Q: The target is a DUF1883 domain-containing protein from Coriobacteriia.

Target sequence: MTQDHGPDGRDWNMREVEYDLGVAGPGQSIVITITRSVAVKIMDHENYELYKTDEDCSAFSGRLTSSPYRFKLPREAQWHVIINPNTYSGTAEFNVRLIEDSVLDS

Starting minibinder: MRSEKETLEILLRMTDDEVKELIRKRGFEIDVSDALKAFREAMAEDPSLSFEEIYEAVAISPGPKAMAYAFYLYQIYVLIANQ

Structure prediction before any mutation:
Amino acid sequence: MTQDHGPDGRDWNMREVEYDLGVAGPGQSIVITITRSVAVKIMDHENYELYKTDEDCSAFSGRLTSSPYRFKLPREAQWHVIINPNTYSGTAEFNVRLIEDSVLDS
Amino acid sequence: MRSEKETLEILLRMTDDEVKELIRKRGFEIDVSDALKAFREAMAEDPSLSFEEIYEAVAISPGPKAMAYAFYLYQIYVLIANQ
């Protein structure tokens, strides 16, 4: 958790952060908290493998500007979230969690 | 909370800009046009489809982003249904 650019800090600030949430589905939500606007991608495991090999993949993608933000899951899959902290020059803090809808809706 | 029929009717009447603004006000910025085009094409082909059937039709459609469009439609549907 370094706060700035080290001697070769371009790699640190250019790197995406990946979350493997495991198998999850209906009745659960991905909840993301952020301190700054970030780019977010959400995809299943098959598309994550394509993403990692730089092939066209089917990923939900956009810019998150409020927190917390909830994405209800439409089907069972192994879900991956990718956050790009380099949408800004500064420190971003974020958290990605799977939470049961019953907890969130109560 | 709205019925499925009411939700689909609202979504079918909304412009791309109206949907984009709804999502933006909730804190997410994304291009909705391709997902909404897929939705409208499914509804035009069979206006009697349930949302579950629309979701499936979009998810299995040709093209590299079909699953993403289905996921996006699901999030939009949930937002409108719970207004």

A: Every structure and outcome discussed here is a computational prediction, with no measurement behind it.

Q: What does the first step, Y55E in the binder's helix 4, do?

A: It is predicted to be strongly deleterious. The tyrosine rests against target P74, whereas glutamate hardly reaches it, and binder I30 also loses contact with target S61. An aromatic ring probably suits the nonpolar proline better than a charged group does. The starting design remains the parent sequence.

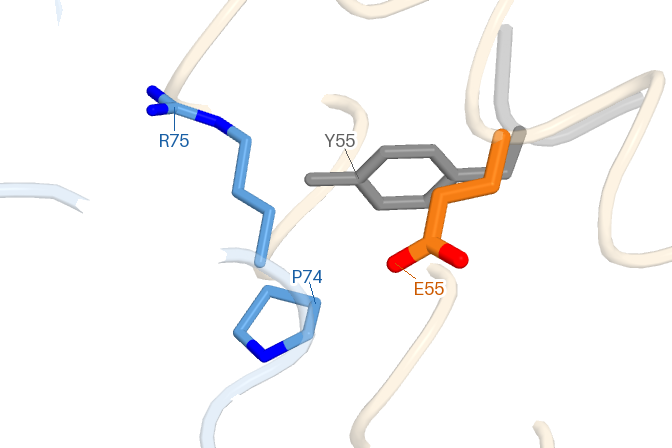
Y55E beside target P74 and R75, with the old side chain gray, the new one orange and target residues blue. Here and below, any dashes link polar atoms that lie close in one sampled model; the text follows the consensus of the predictions, so the two can differ.

Q: And V78M, in helix 5?

A: That is inferior by the score, so valine stays. Both side chains lie against target K72, and the contacts do not explain the difference.

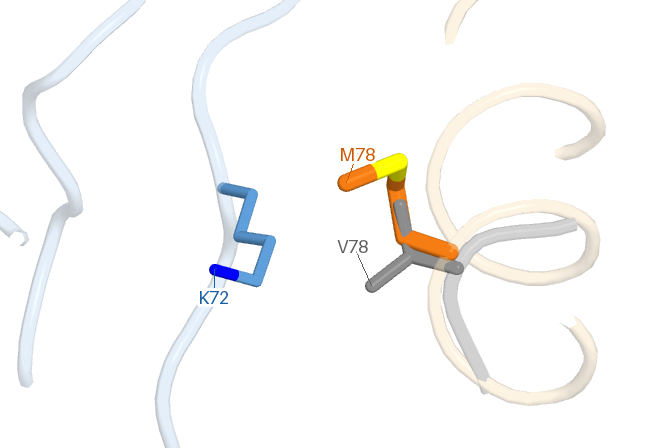
V78M beside target K72.

Q: What about F28V, in the loop after helix 2?

A: It is computed to be highly favorable. Valine keeps the ring's contacts with target F60, G62, L64 and Y69, giving up target R63 and F71. Binder R26 and G27 lose their hydrogen bonds to target S66, but binder Q75 now meets target F60, and binder M67 settles against target S58. The smaller side chain may let the binder seat better on this largely hydrophobic patch. F28V enters the parent sequence.

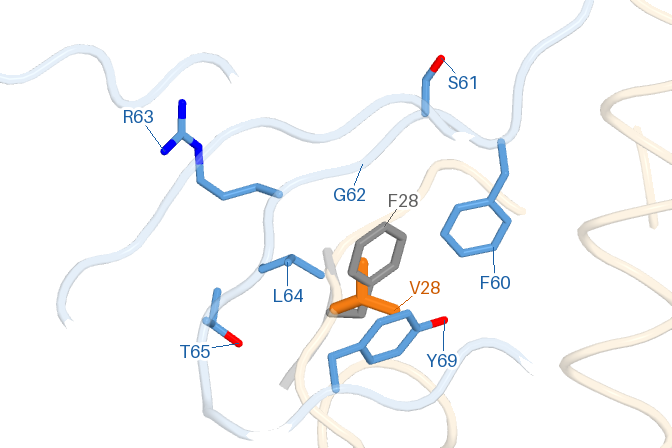
F28V among target F60, G62, R63, L64 and Y69.

Q: How does Q75Y, in helix 5, fare on that background?

A: It is predicted to be severely damaging and is dropped. Glutamine touches target F60 and F71 and hydrogen-bonds to the backbone of target K72. Tyrosine trades all that for contact with target Y69, while binder E29 loses its backbone bond to target R63. The site seems to suit a slender amide that can reach the target's main chain.

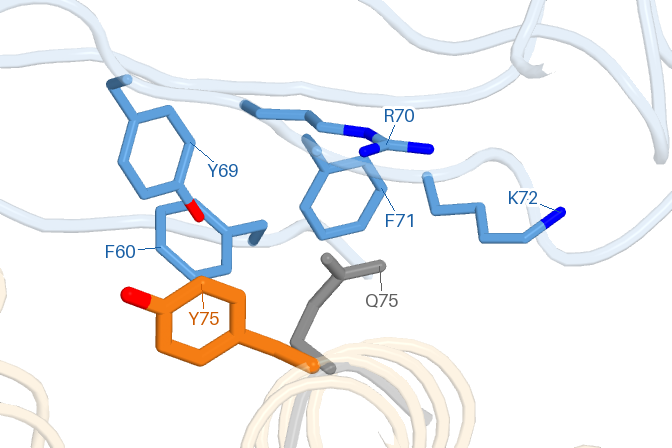
Q75Y with target F60, Y69, F71 and K72.

Q: What happens with the loop mutation E29Q?

A: It is predicted to be neutral, and E29 stays. Either residue pairs its backbone with that of target R63 and leans on target T65. Main-chain pairing needs no side-chain charge, which probably explains the indifference.

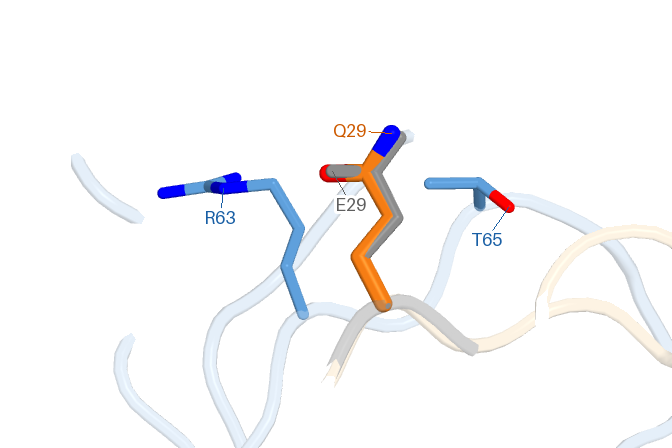
E29Q with target R63 and T65.

Q: And M67N with A68N, early in helix 5?

A: The pair is far inferior by the score and is discarded. In the parent sequence, both backbones hydrogen-bond to target S58, and the alanine nestles against target S58 and A59. Afterward, binder N67 still bonds to S58, but binder N68 leaves it and bonds to the backbone of A59. Asparagine may be too large for the alanine's place, though neither mutation is tested alone.

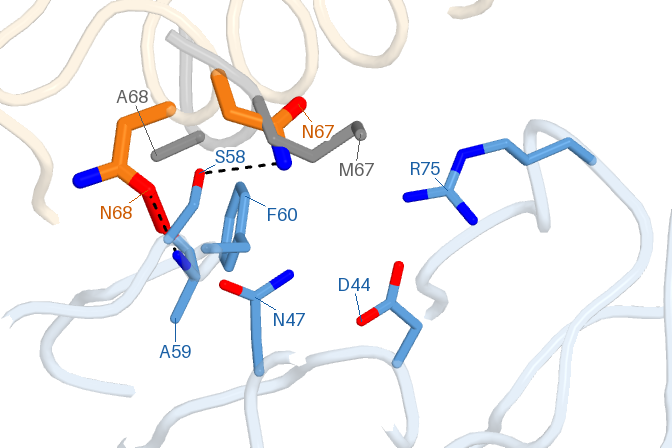
M67N and A68N near target S58, A59 and F60.

Q: The next step combines I30A in the loop with F71W in helix 5. How does it compare?

A: It is predicted to be beneficial. Alanine gives up the isoleucine's contact with target F60 and only grazes target S61 and G62. Tryptophan retains target W79 but exchanges target F60 and P74 for M43, D44, S58 and A59. Elsewhere, binder E56 gains a salt bridge to target R75, and binder P64 gains a backbone bond to target S58. The broader ring may help seat the helix, but the credit belongs to the pair. Both join F28V in the parent sequence.

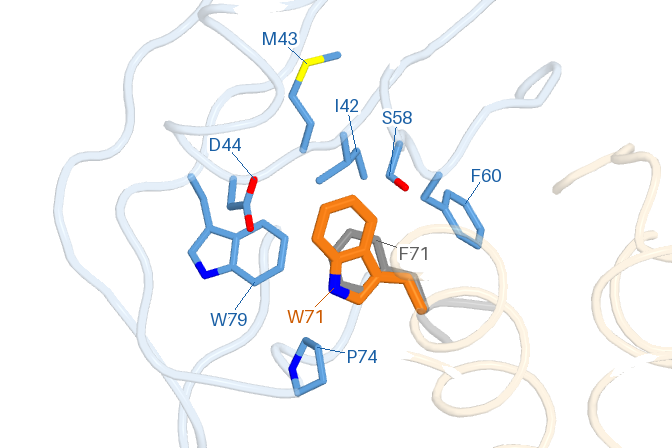
F71W among target M43, D44, S58, F60, P74 and W79.

Q: What about V28I in the loop with E56I in helix 4?

A: This is computed to be highly unfavorable and is not kept. Binder I28 holds target F60 and Y69 but loses G62 and L64, and binder I56 cannot form the salt bridge to target R75. The binder shifts: its R26 gains hydrogen bonds, while its G27 and E29 lose their backbone pairing with target T65 and R63. Extra bulk in the loop, the lost charge or both could be responsible.

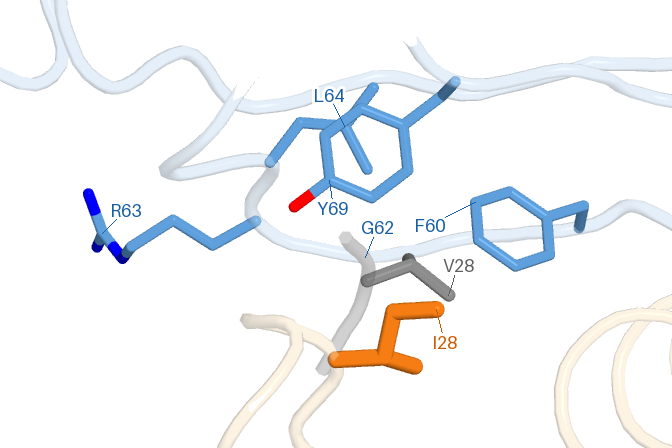
V28I with target F60, G62, L64 and Y69.

Q: And R26N in helix 2, together with A30L?

A: They are predicted to be tolerated without gain, so the parent sequence stands. Either residue at binder position 26 only skims target S66 and Y69. Leucine restores contact with target F60, and binder G27 regains a backbone bond to target S66. Added contacts apparently need not improve a design.

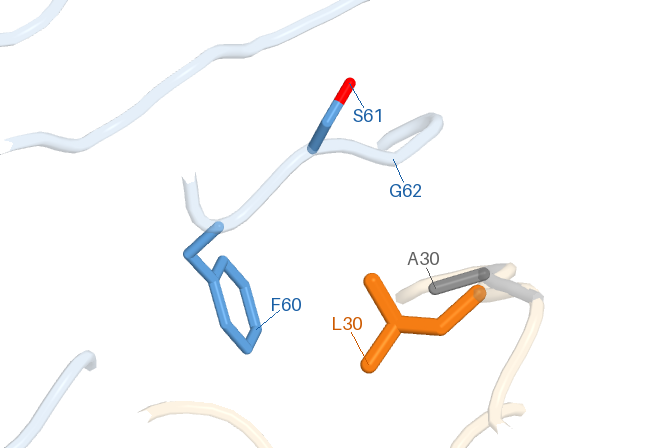
A30L beside target F60, S61 and G62.

Q: What if R26N comes with M67E instead?

A: That step is predicted to be neutral and is not carried forward. Binder N26 stays peripheral. Glutamate keeps the methionine's backbone bond to target S58 and adds a hydrogen bond to target N47, but sits near the negative charge of target D44. The gain and the repulsion may cancel.

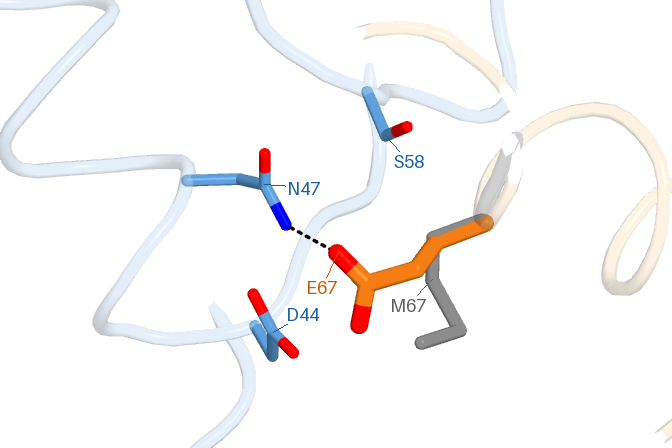
M67E near target D44, N47 and S58.

Q: How do V28R and E29R do in the loop?

A: They are predicted to be strongly deleterious and are rejected. The binder can no longer be placed reliably, so its new contacts are unknown. In the parent sequence, V28 sits among target F60, L64 and Y69, and E29 pairs with target R63. Putting charge into a hydrophobic patch and arginine beside arginine could each be costly.

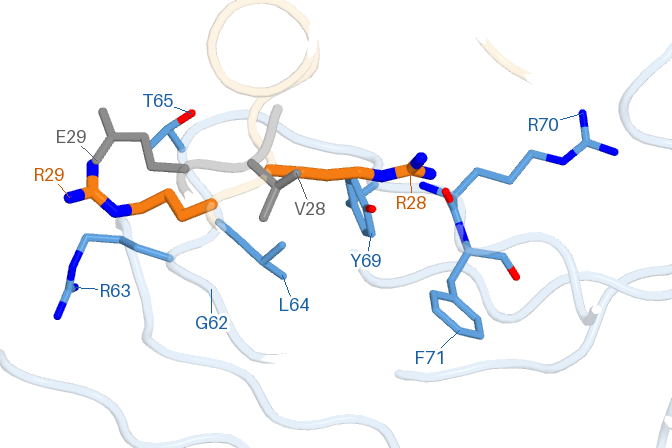
V28R and E29R overlaid on the earlier design's pose, near target R63, L64, T65 and Y69.

Q: And K65N with W71L, both in helix 5?

A: The combination is about level by the score, leaving the parent sequence unchanged. Binder position 65 switches its hydrogen bond from target C57 to S58. Leucine keeps target W79 and swaps the tryptophan's other partners for target F60, F71 and P74, while binder P64 loses its contact with target D56 and its backbone pairing with S58. One set of hydrophobic contacts may be standing in for another.

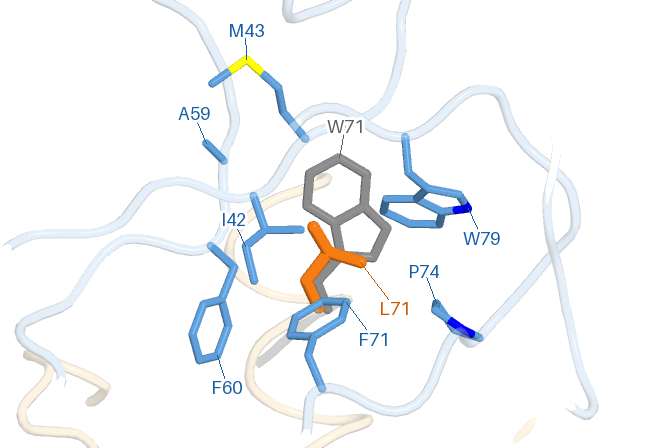
W71L among target F60, F71, P74 and W79.

Q: What about P64L, in the loop before helix 5, with Q75Y?

A: The pair is predicted to be very damaging and is set aside. No trustworthy arrangement of the complex emerges. The original proline lies against target D56, with its backbone bonded to target S58, and the glutamine bonds to target K72. Q75Y is already highly unfavorable alone on an earlier parent sequence, so the leucine's share is unclear.

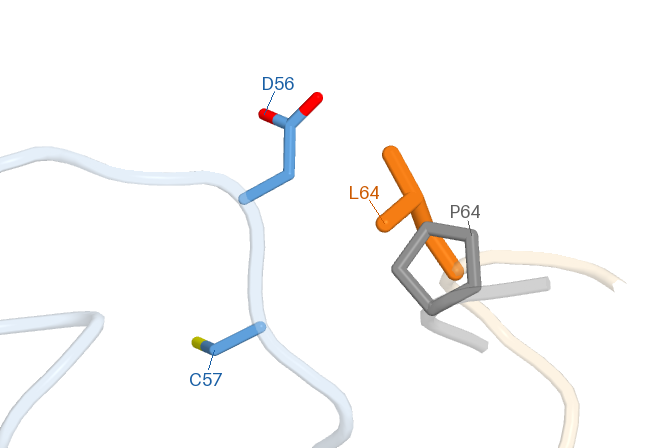
P64L beside target D56 and C57.

Q: What follows from A68S and Y72F, in helix 5?

A: The variant is far inferior by the score, so neither is kept. Its placement is too uncertain to read contacts from. In the parent sequence, A68 fits against target S58 and A59, while Y72 touches target F60 and hydrogen-bonds to the backbone of target S61. Adding a hydroxyl at a snug site, removing the tyrosine's hydroxyl or both may be to blame.

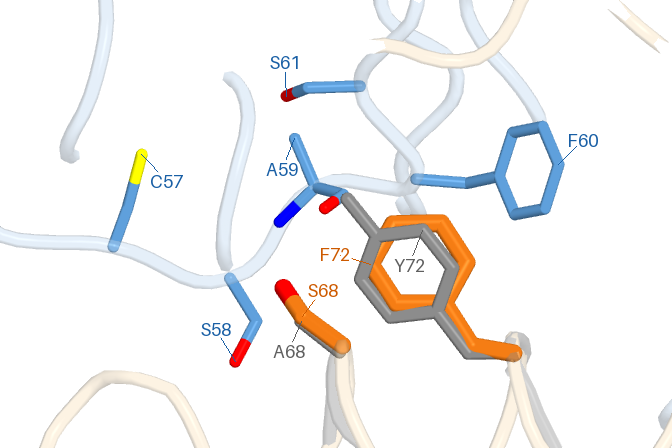
A68S and Y72F overlaid on the earlier design's pose, near target S58, A59, F60 and S61.

Q: And A30P with W71L?

A: This step is computed to be strongly unfavorable and is dropped. Proline, like alanine, only brushes target S61 and G62, and leucine meets target F60, P74 and W79. Binder Y55 and E56 lose target R75, and binder P64 loses target D56. Since W71L is tolerated alongside K65N, suspicion falls on proline constraining the loop, though it is not tested alone.

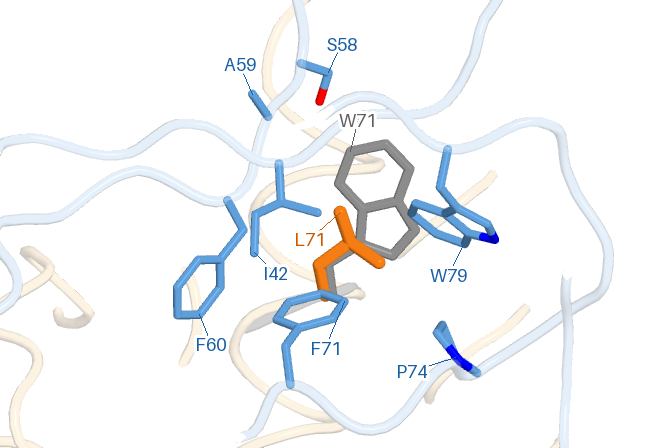
W71L with target A59, F60, P74 and W79.

Q: How about W71T with Q75W?

A: They are predicted to be highly deleterious and are not adopted. The prediction settles on no dependable binding mode. Threonine probably covers little of the tryptophan's site around target M43 and W79, and a bulky ring at binder position 75 may forfeit the bond to target K72, as tyrosine does.

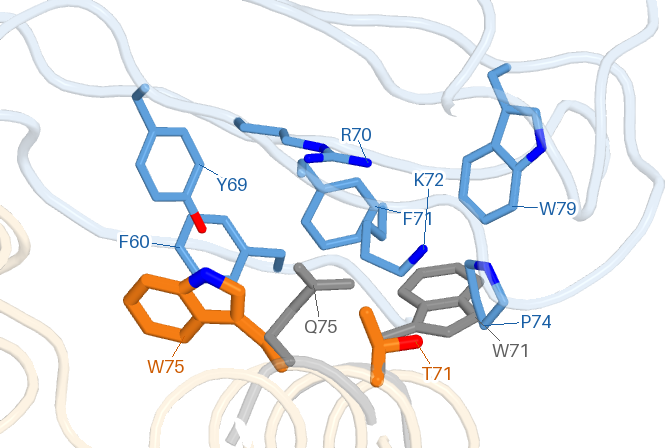
W71T and Q75W near target F60, F71, K72 and W79.

Q: And G27N with E29D, in the loop?

A: These are predicted to be neutral, and the parent sequence is retained. Binder positions 27 and 29 keep their backbone bonds to target T65 and R63, respectively. Asparagine adds contact with target S66 and a hydrogen bond to the backbone of target P68. The preserved pairing seems to matter more than these side chains.

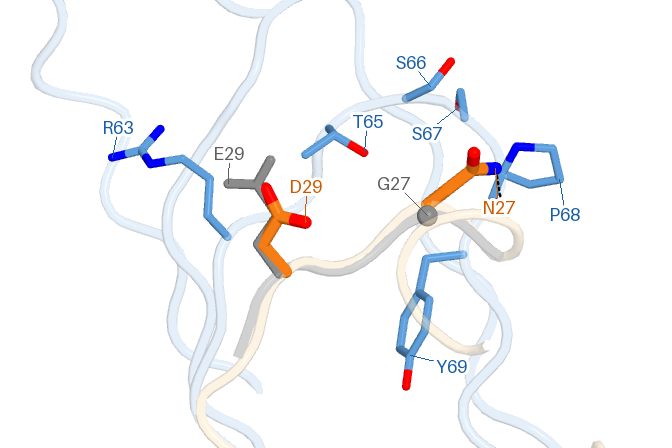
G27N and E29D with target R63, T65, S66 and P68.

Q: Which design is best overall?

A: The one carrying F28V, I30A and F71W. It is far superior to the start by the score, and its interface is predicted with confidence.

Final sequence: MRSEKETLEILLRMTDDEVKELIRKRGVEADVSDALKAFREAMAEDPSLSFEEIYEAVAISPGPKAMAYAWYLYQIYVLIANQ

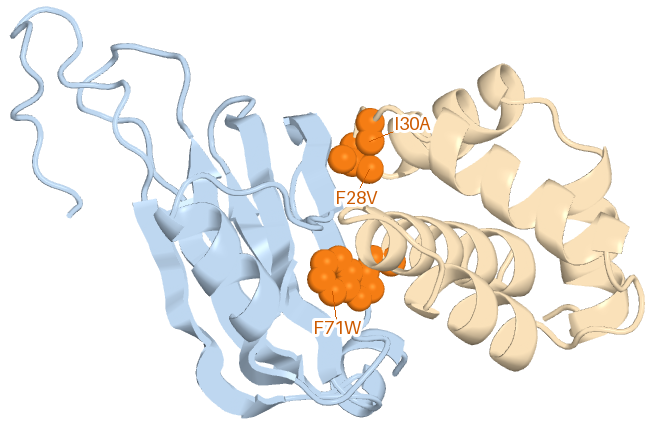
The whole final complex, with the target pale blue, the binder pale orange and the side chains changed by F28V, I30A and F71W as orange spheres.

Q: So what does this target want from a binder?

A: The predictions favor a loop whose backbone, at binder positions 27 and 29, pairs with target T65 and R63. Between them, a compact valine suits the patch formed by target F60, L64 and Y69. In binder helix 5, they favor a small alanine at 68, a sizable hydrophobic residue such as tryptophan or leucine at 71, tyrosine and glutamine at 72 and 75 to bond with the target's backbone, and valine over methionine at 78. In helix 4, they favor binder Y55 against target P74, with glutamates near target R75.

They argue against glutamate at binder position 55 and large rings at 28 or 75. Arginines at 28 and 29, isoleucines at 28 and 56, proline at 30 and polar residues at 68 also look worth avoiding, although that evidence, like the support for the choices at 71 and 72, comes from paired mutations.